# Mutations in an antibody Fv against a DUF3791 protein

Our target is a DUF3791 domain-containing protein from Bacteroidales.

Here is its sequence: MNFEQLCFTTFCVGSLADALKMSAGKVYGMLRSSGILTEYLLPGYEVLHTFSKEYIVDDLISYMKEKGVLE

And here is our starting Fv, numbered sequentially along each chain: VH: QVQLVQSGAEVKKPGASVKVSCKASGYTLLLFLINWVRQATGQGLEWMGWIRPFTGSTGYAQKFQGRVTMTRNTSISTAYMELSSLRSEDTAVYYCARIQRYLGQSYLDYWGQGTTVTVSS VL: QSVLTQPPSVSAAPGQKVTISCSGSSSNIGSYGVSWYQQLPGTAPKLLIYDNNKRPSGIPDRFSGSKSGTSATLGITGLQTGDEADYYCGTRDSSLHNGQVFGGGTKLTVL

Structure prediction before any mutation:
Amino acid sequence: MNFEQLCFTTFCVGSLADALKMSAGKVYGMLRSSGILTEYLLPGYEVLHTFSKEYIVDDLISYMKEKGVLE
Amino acid sequence: QVQLVQSGAEVKKPGASVKVSCKASGYTLLLFLINWVRQATGQGLEWMGWIRPFTGSTGYAQKFQGRVTMTRNTSISTAYMELSSLRSEDTAVYYCARIQRYLGQSYLDYWGQGTTVTVSS
Amino acid sequence: QSVLTQPPSVSAAPGQKVTISCSGSSSNIGSYGVSWYQQLPGTAPKLLIYDNNKRPSGIPDRFSGSKSGTSATLGITGLQTGDEADYYCGTRDSSLHNGQVFGGGTKLTVL
């Protein structure tokens, strides 16, 4: 993971934690255990960082539900 | 300018398969999910499923589970929907449409022109 | 049967106003914003209204939308013959992640 990927991951985790009313550690764990972190966020940085905050947060929540780690 | 251009009309026999293409231009296919929606003659819109082009992950309506496969080729900006074991009731116009999101809402902001699939013996 | 309920048809004279209703449930319209689609004869649907009452660029303000509880309404004022089309409501449903549920459609005739 390079510096830009780390910054983007930190931004996504913080934004999700706020939206879901969860700790950052729990959100990070959910993203990692679902494979969203390693198979989507990190490899997709060049595309995903161009999304608005509102879009990426809603997209990630949707993906977490698809993976069954949320609701 | 965002466009979704679909492949041409298909005529199929019962039991065959059809694969409809949807080529995106004016944006990067990877950035947005694609819905597939069909419409039988004189009928309403019926949601079939979605694809996440970046990963290839999909979700299908229960009615089509086991018969539909949605794929993509990102290098040519194209999404695909394949429907197998065709029946006469599958005769419809098939649309691809891009999902847009706003404040946790979603809607279909751009639609392909439609692909007529006719299933007849 | 469609998940959302719309009247099958409405009609009015040029220059008049019509409303088209869309009825759903707490799992869809009650929880999510409503979109409306116009389908002119022989064409693909086109986004007309999103997030209950917002118009994309190029949609005139004589098209309006609203939502109350589990119901939504499309309003069209100053009717023109070019408004003859099928109109569909759509929204998310809590049982779908990235899908849409639709109304059965309403055919508008301008007499």

Every structure and outcome we discuss is a computed prediction, not a lab result.

## Light-chain N to R at position 98

We begin with light-chain N to R at position 98, and predicted binding goes down against the starting design, our template.

In CDR-L3, N98 hydrogen-bonds to target S62 and E66. You might expect arginine to pair with that glutamate, but the mutant cannot be placed reliably, so we have no contacts to read. Perhaps the longer side chain does not fit. We keep N98.

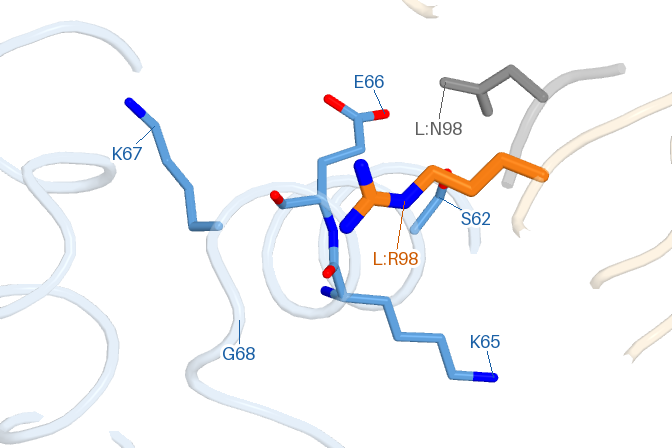
Light-chain N (gray) to R (orange) at position 98 is overlaid on the template's pose, with target S62, K65 and E66 among the blue residues. In every panel, a dashed line is a polar contact in that particular model; the text counts only contacts that most of the models share.

## Heavy-chain R to E at position 101

The mutant with heavy-chain R to E at position 101 is one to drop: it is predicted to bind far worse.

R101, in CDR-H3, lies against target Y55 and forms salt bridges with target D58 and D59. Glutamate reverses the charge, and no dependable complex emerges. Repulsion from those aspartates is the likely reason.

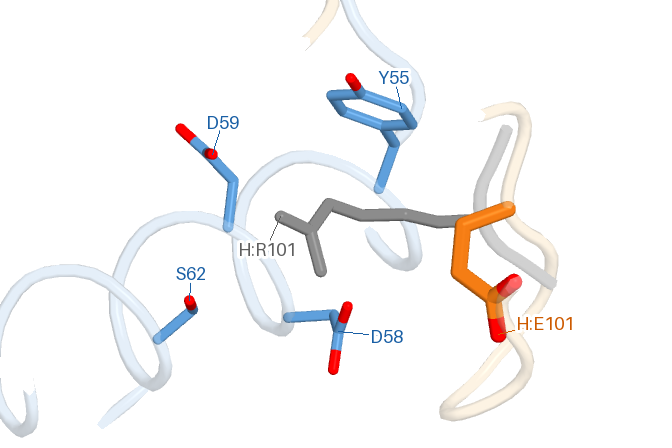
Heavy-chain R to E at position 101 is overlaid on the template's pose near target Y55, D58, D59 and S62.

## Heavy-chain T to V at position 55

Heavy-chain T to V at position 55 is expected to make the binder superior to the template.

This CDR-H2 threonine rests against target Y40 and Y63, while valine keeps only Y40, so added contacts do not explain the gain. Valine replaces a hydroxyl with a methyl, which may better suit aromatic neighbours. This mutant becomes our template.

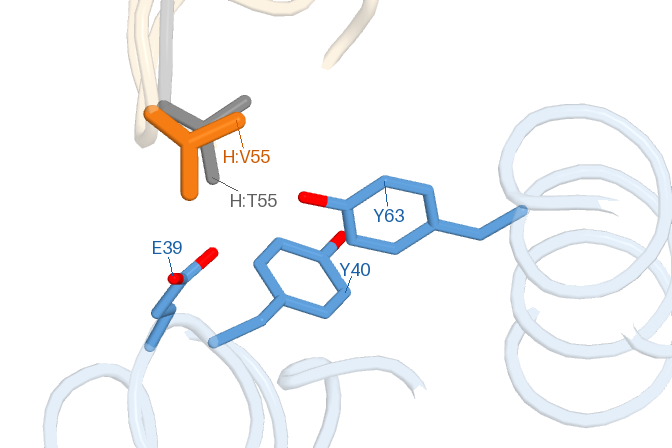
Heavy-chain T to V at position 55 appears with target E39, Y40 and Y63.

## Heavy-chain R to K at position 101

Carrying heavy-chain R to K at position 101, the binder is impaired in modelled binding relative to the template.

Lysine preserves the salt bridges to target D58 and D59 and still touches target Y55, but it no longer packs against D59. Charge alone seems insufficient; arginine's broad, flat end may fit this surface better. R101 stays.

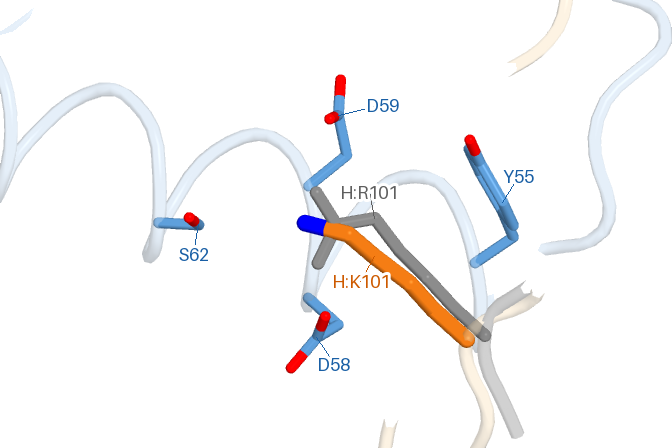
Heavy-chain R to K at position 101 appears with target Y55, D58, D59 and S62.

## Light-chain N to F at position 98

As a result of light-chain N to F at position 98, predicted affinity decreases sharply.

The ring touches target S62 but cannot make asparagine's hydrogen bonds to target S62 and E66. Heavy-chain R52 also loses its hydrogen bond to target Y40. A bulky, nonpolar group appears ill suited to this polar patch, so we leave it behind.

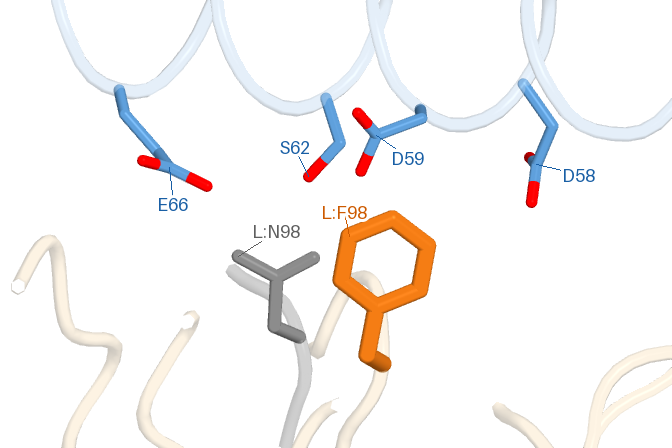
Light-chain N to F at position 98 is drawn with target D58, D59, S62 and E66.

## Light-chain N to S at position 98

Now put light-chain N to S at position 98 on the template, and computed binding goes down.

Serine still hydrogen-bonds to target S62 and E66, so its own partners do not explain the loss. Elsewhere, the bond between heavy-chain R52 and target Y40 disappears again. Possibly the shorter side chain shifts how the Fv sits. We stay with asparagine.

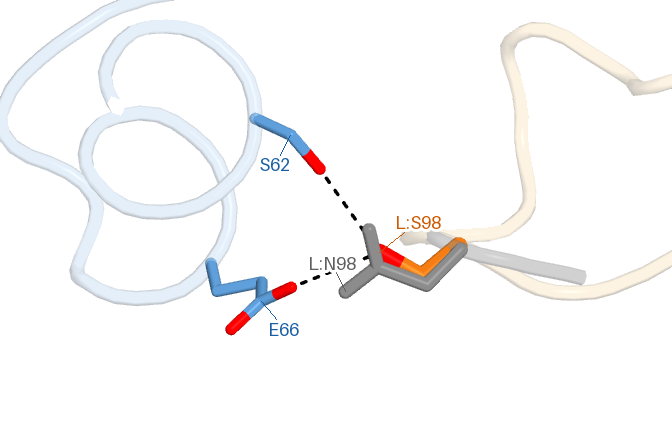
Light-chain N to S at position 98 is drawn with target S62 and E66.

## Heavy-chain R to H at position 101

The mutant with heavy-chain R to H at position 101 is discarded, with far worse predicted binding.

Histidine touches only target D59, giving up the salt bridges and the packing against target Y55 and D58. It is shorter than arginine and usually neutral, which probably costs more than a new hydrogen bond from heavy-chain S57 to target E66 can repay.

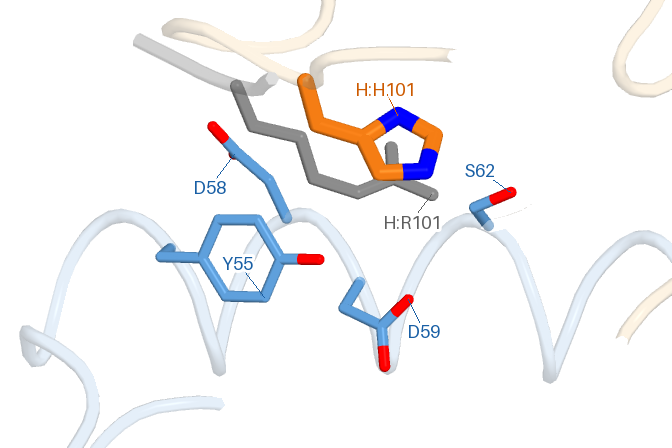
Heavy-chain R to H at position 101 appears with target Y55, D58, D59 and S62.

## Heavy-chain R to L at position 52

Heavy-chain R to L at position 52 leaves the binder far inferior to the template in expected binding.

Consider what R52 does from CDR-H2: it forms salt bridges with target D59 and E66, hydrogen-bonds to target Y40 and leans on target Y63. Leucine's side chain offers none of that polar chemistry, plausibly why the mutant's placement is uncertain. We keep R52.

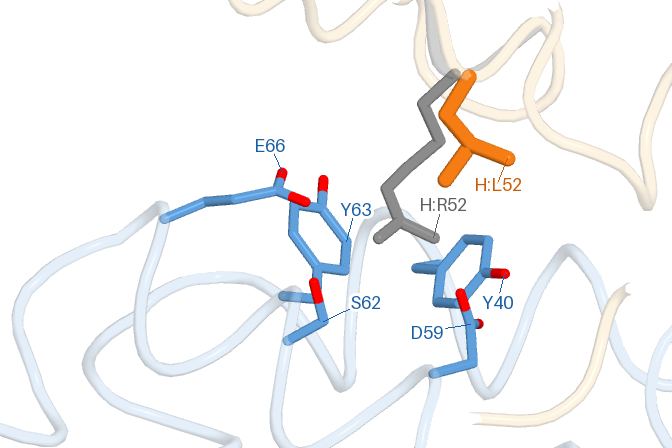
Heavy-chain R to L at position 52 is overlaid on the template's pose near target Y40, D59, Y63 and E66.

## Heavy-chain R to M at position 101

Carrying heavy-chain R to M at position 101, the binder is predicted to be weaker than the template.

Methionine lies along target D58, D59 and S62, without arginine's salt bridges. Heavy-chain L103 gains a backbone hydrogen bond to target D58, but light-chain R92 loses its salt bridge there, and heavy-chain R52 loses its bond to target Y40. A long, neutral side chain seems only a partial substitute, so we drop it.

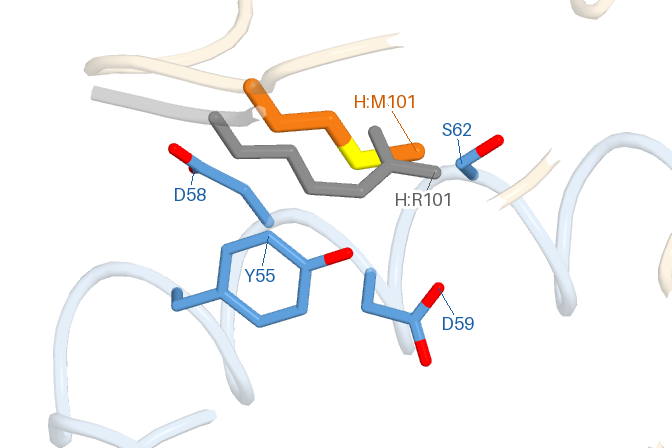
Heavy-chain R to M at position 101 is drawn with target Y55, D58, D59 and S62.

## Heavy-chain R to K at position 52

With heavy-chain R to K at position 52, computed affinity falls steeply.

The charge survives, yet we get no trustworthy binding geometry. Reaching target Y40, D59 and E66 together presumably takes arginine's length and its spread of hydrogen-bond donors. The template stands.

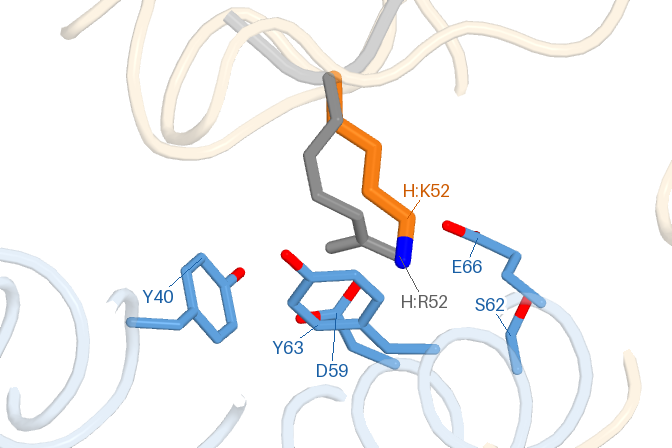
Heavy-chain R to K at position 52 is overlaid on the template's pose near target Y40, D59, Y63 and E66.

## Heavy-chain I to L at position 99

Make heavy-chain I to L at position 99, and predicted binding goes up against the template.

Either residue only grazes target Y55, so the contacts offer no explanation. Moving the side chain's branch point away from the backbone might help CDR-H3 settle. We carry L99 forward alongside heavy-chain V55.

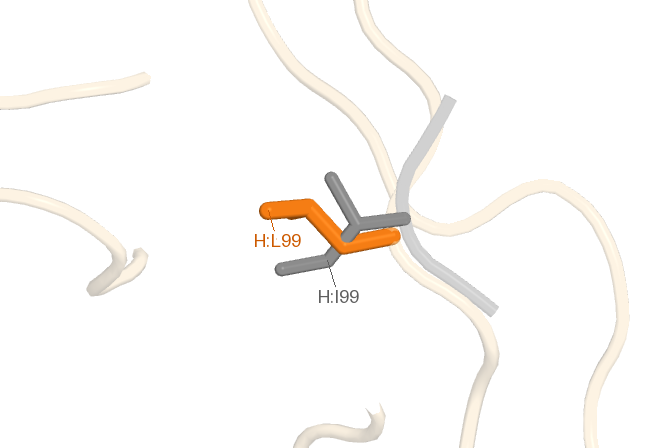
Heavy-chain I to L at position 99 is shown with no target residue close enough to draw.

## Heavy-chain R to N at position 101

The mutant with heavy-chain R to N at position 101 is set aside, since it is modelled as binding far worse.

Its position on the target is unresolved. Asparagine is polar, but short and uncharged, and probably cannot replace arginine's pairing with target D58 and D59.

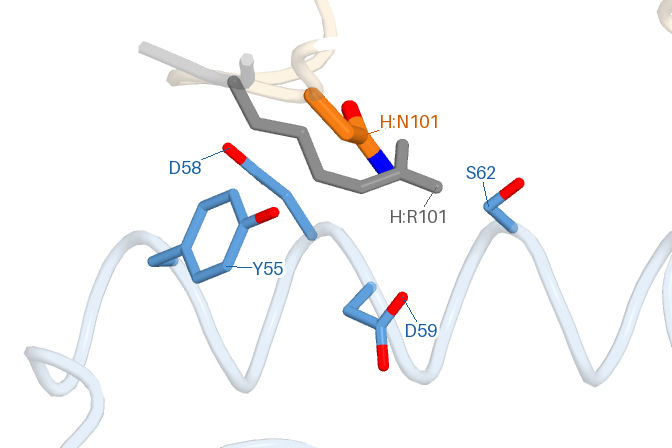
Heavy-chain R to N at position 101 appears with target Y55, D58, D59 and S62.

## Light-chain R to F at position 92

Light-chain R to F at position 92 is expected to make the binder inferior to the template.

R92, in CDR-L3, forms a salt bridge with target D58, whereas phenylalanine finds no consistent partner. Heavy-chain R101 loses its bridge to D58 too. Backbone hydrogen bonds appear, from heavy-chain L31 to target Y55 and from heavy-chain L103 and G104 to target D58, but apparently cannot replace the charge pairing. We keep R92.

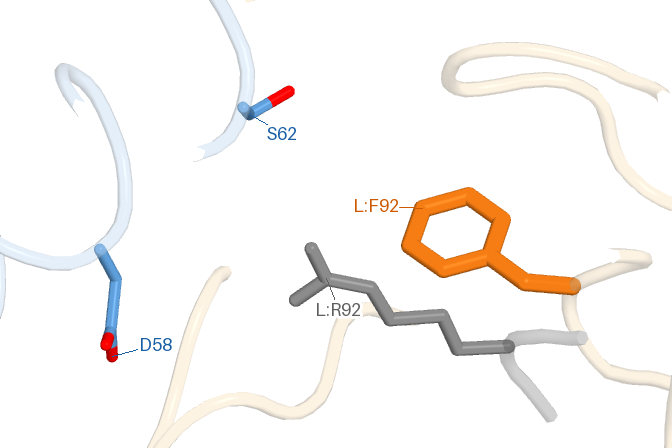
Light-chain R to F at position 92 is drawn with target D58 and S62.

## Heavy-chain Y to W at position 102

Carrying heavy-chain Y to W at position 102, the binder falls below the template in predicted binding.

Tyrosine and tryptophan alike merely brush target E54, which leaves the result unexplained. The larger ring may be harder for CDR-H3 to accommodate. Y102 stays.

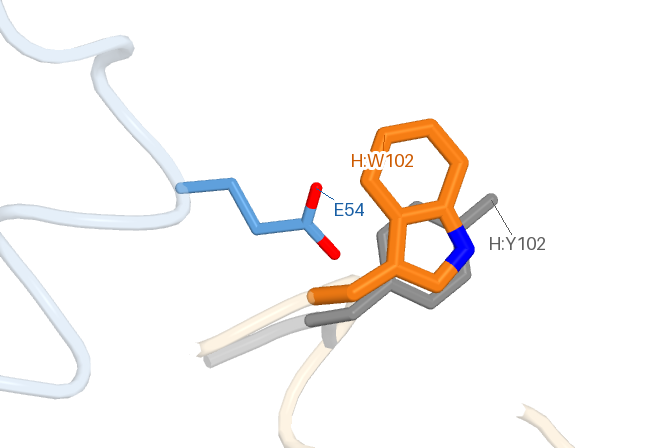
Heavy-chain Y to W at position 102 appears with target E54.

## Heavy-chain L to G at position 31

As a result of heavy-chain L to G at position 31, predicted affinity increases greatly.

In the template, this CDR-H1 leucine sits against target V47 and F51. Glycine gives that up and makes a backbone hydrogen bond to target Y55, a bond the starting design also has, while heavy-chain L30 regains contact with target V47. Less bulk and more backbone freedom may let the loop seat more comfortably. We keep the mutation.

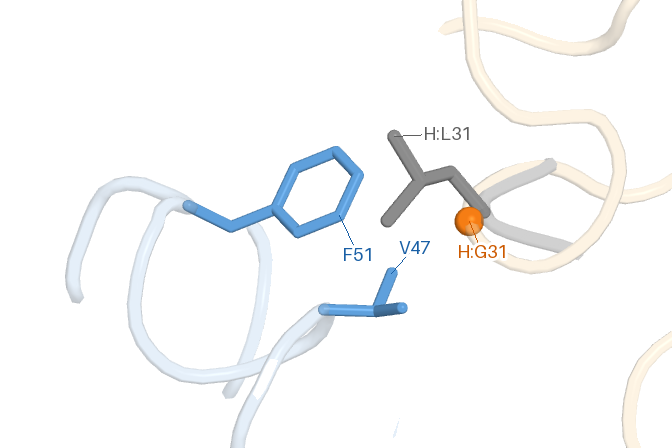
Heavy-chain L to G at position 31 is drawn with target V47 and F51.

## What this target wants from a binder

Our best design combines heavy-chain T to V at position 55, I to L at position 99 and L to G at position 31. Its interface is modelled with confidence, and it is predicted to bind far better than the start.

Here is its sequence: VH: QVQLVQSGAEVKKPGASVKVSCKASGYTLLGFLINWVRQATGQGLEWMGWIRPFVGSTGYAQKFQGRVTMTRNTSISTAYMELSSLRSEDTAVYYCARLQRYLGQSYLDYWGQGTTVTVSS VL: QSVLTQPPSVSAAPGQKVTISCSGSSSNIGSYGVSWYQQLPGTAPKLLIYDNNKRPSGIPDRFSGSKSGTSATLGITGLQTGDEADYYCGTRDSSLHNGQVFGGGTKLTVL

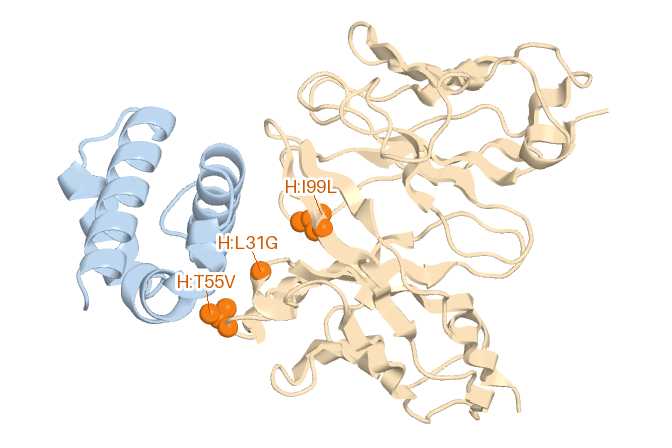
The whole final complex shows the target in pale blue, the binder in pale orange and the changed side chains as orange spheres.

The predictions favor arginines facing the target's acidic helix: heavy-chain R52 at target D59 and E66, heavy-chain R101 at target D58 and D59, and light-chain R92 at target D58. At light-chain position 98, they prefer asparagine, hydrogen-bonded to target E66, over serine, arginine or phenylalanine.

Beside this polar core, heavy-chain L30, F32 and F54 cover target V47, F51, Y55 and Y40, although no mutant tests them. The favored heavy-chain choices nearby are a compact, nonpolar valine at 55, leucine at 99 and, most strongly, glycine at 31.

What should we avoid? The predictions argue against tryptophan at heavy-chain position 102 and phenylalanine at light-chain position 92. Above all, they argue against replacing heavy-chain R52 or R101, even with lysine.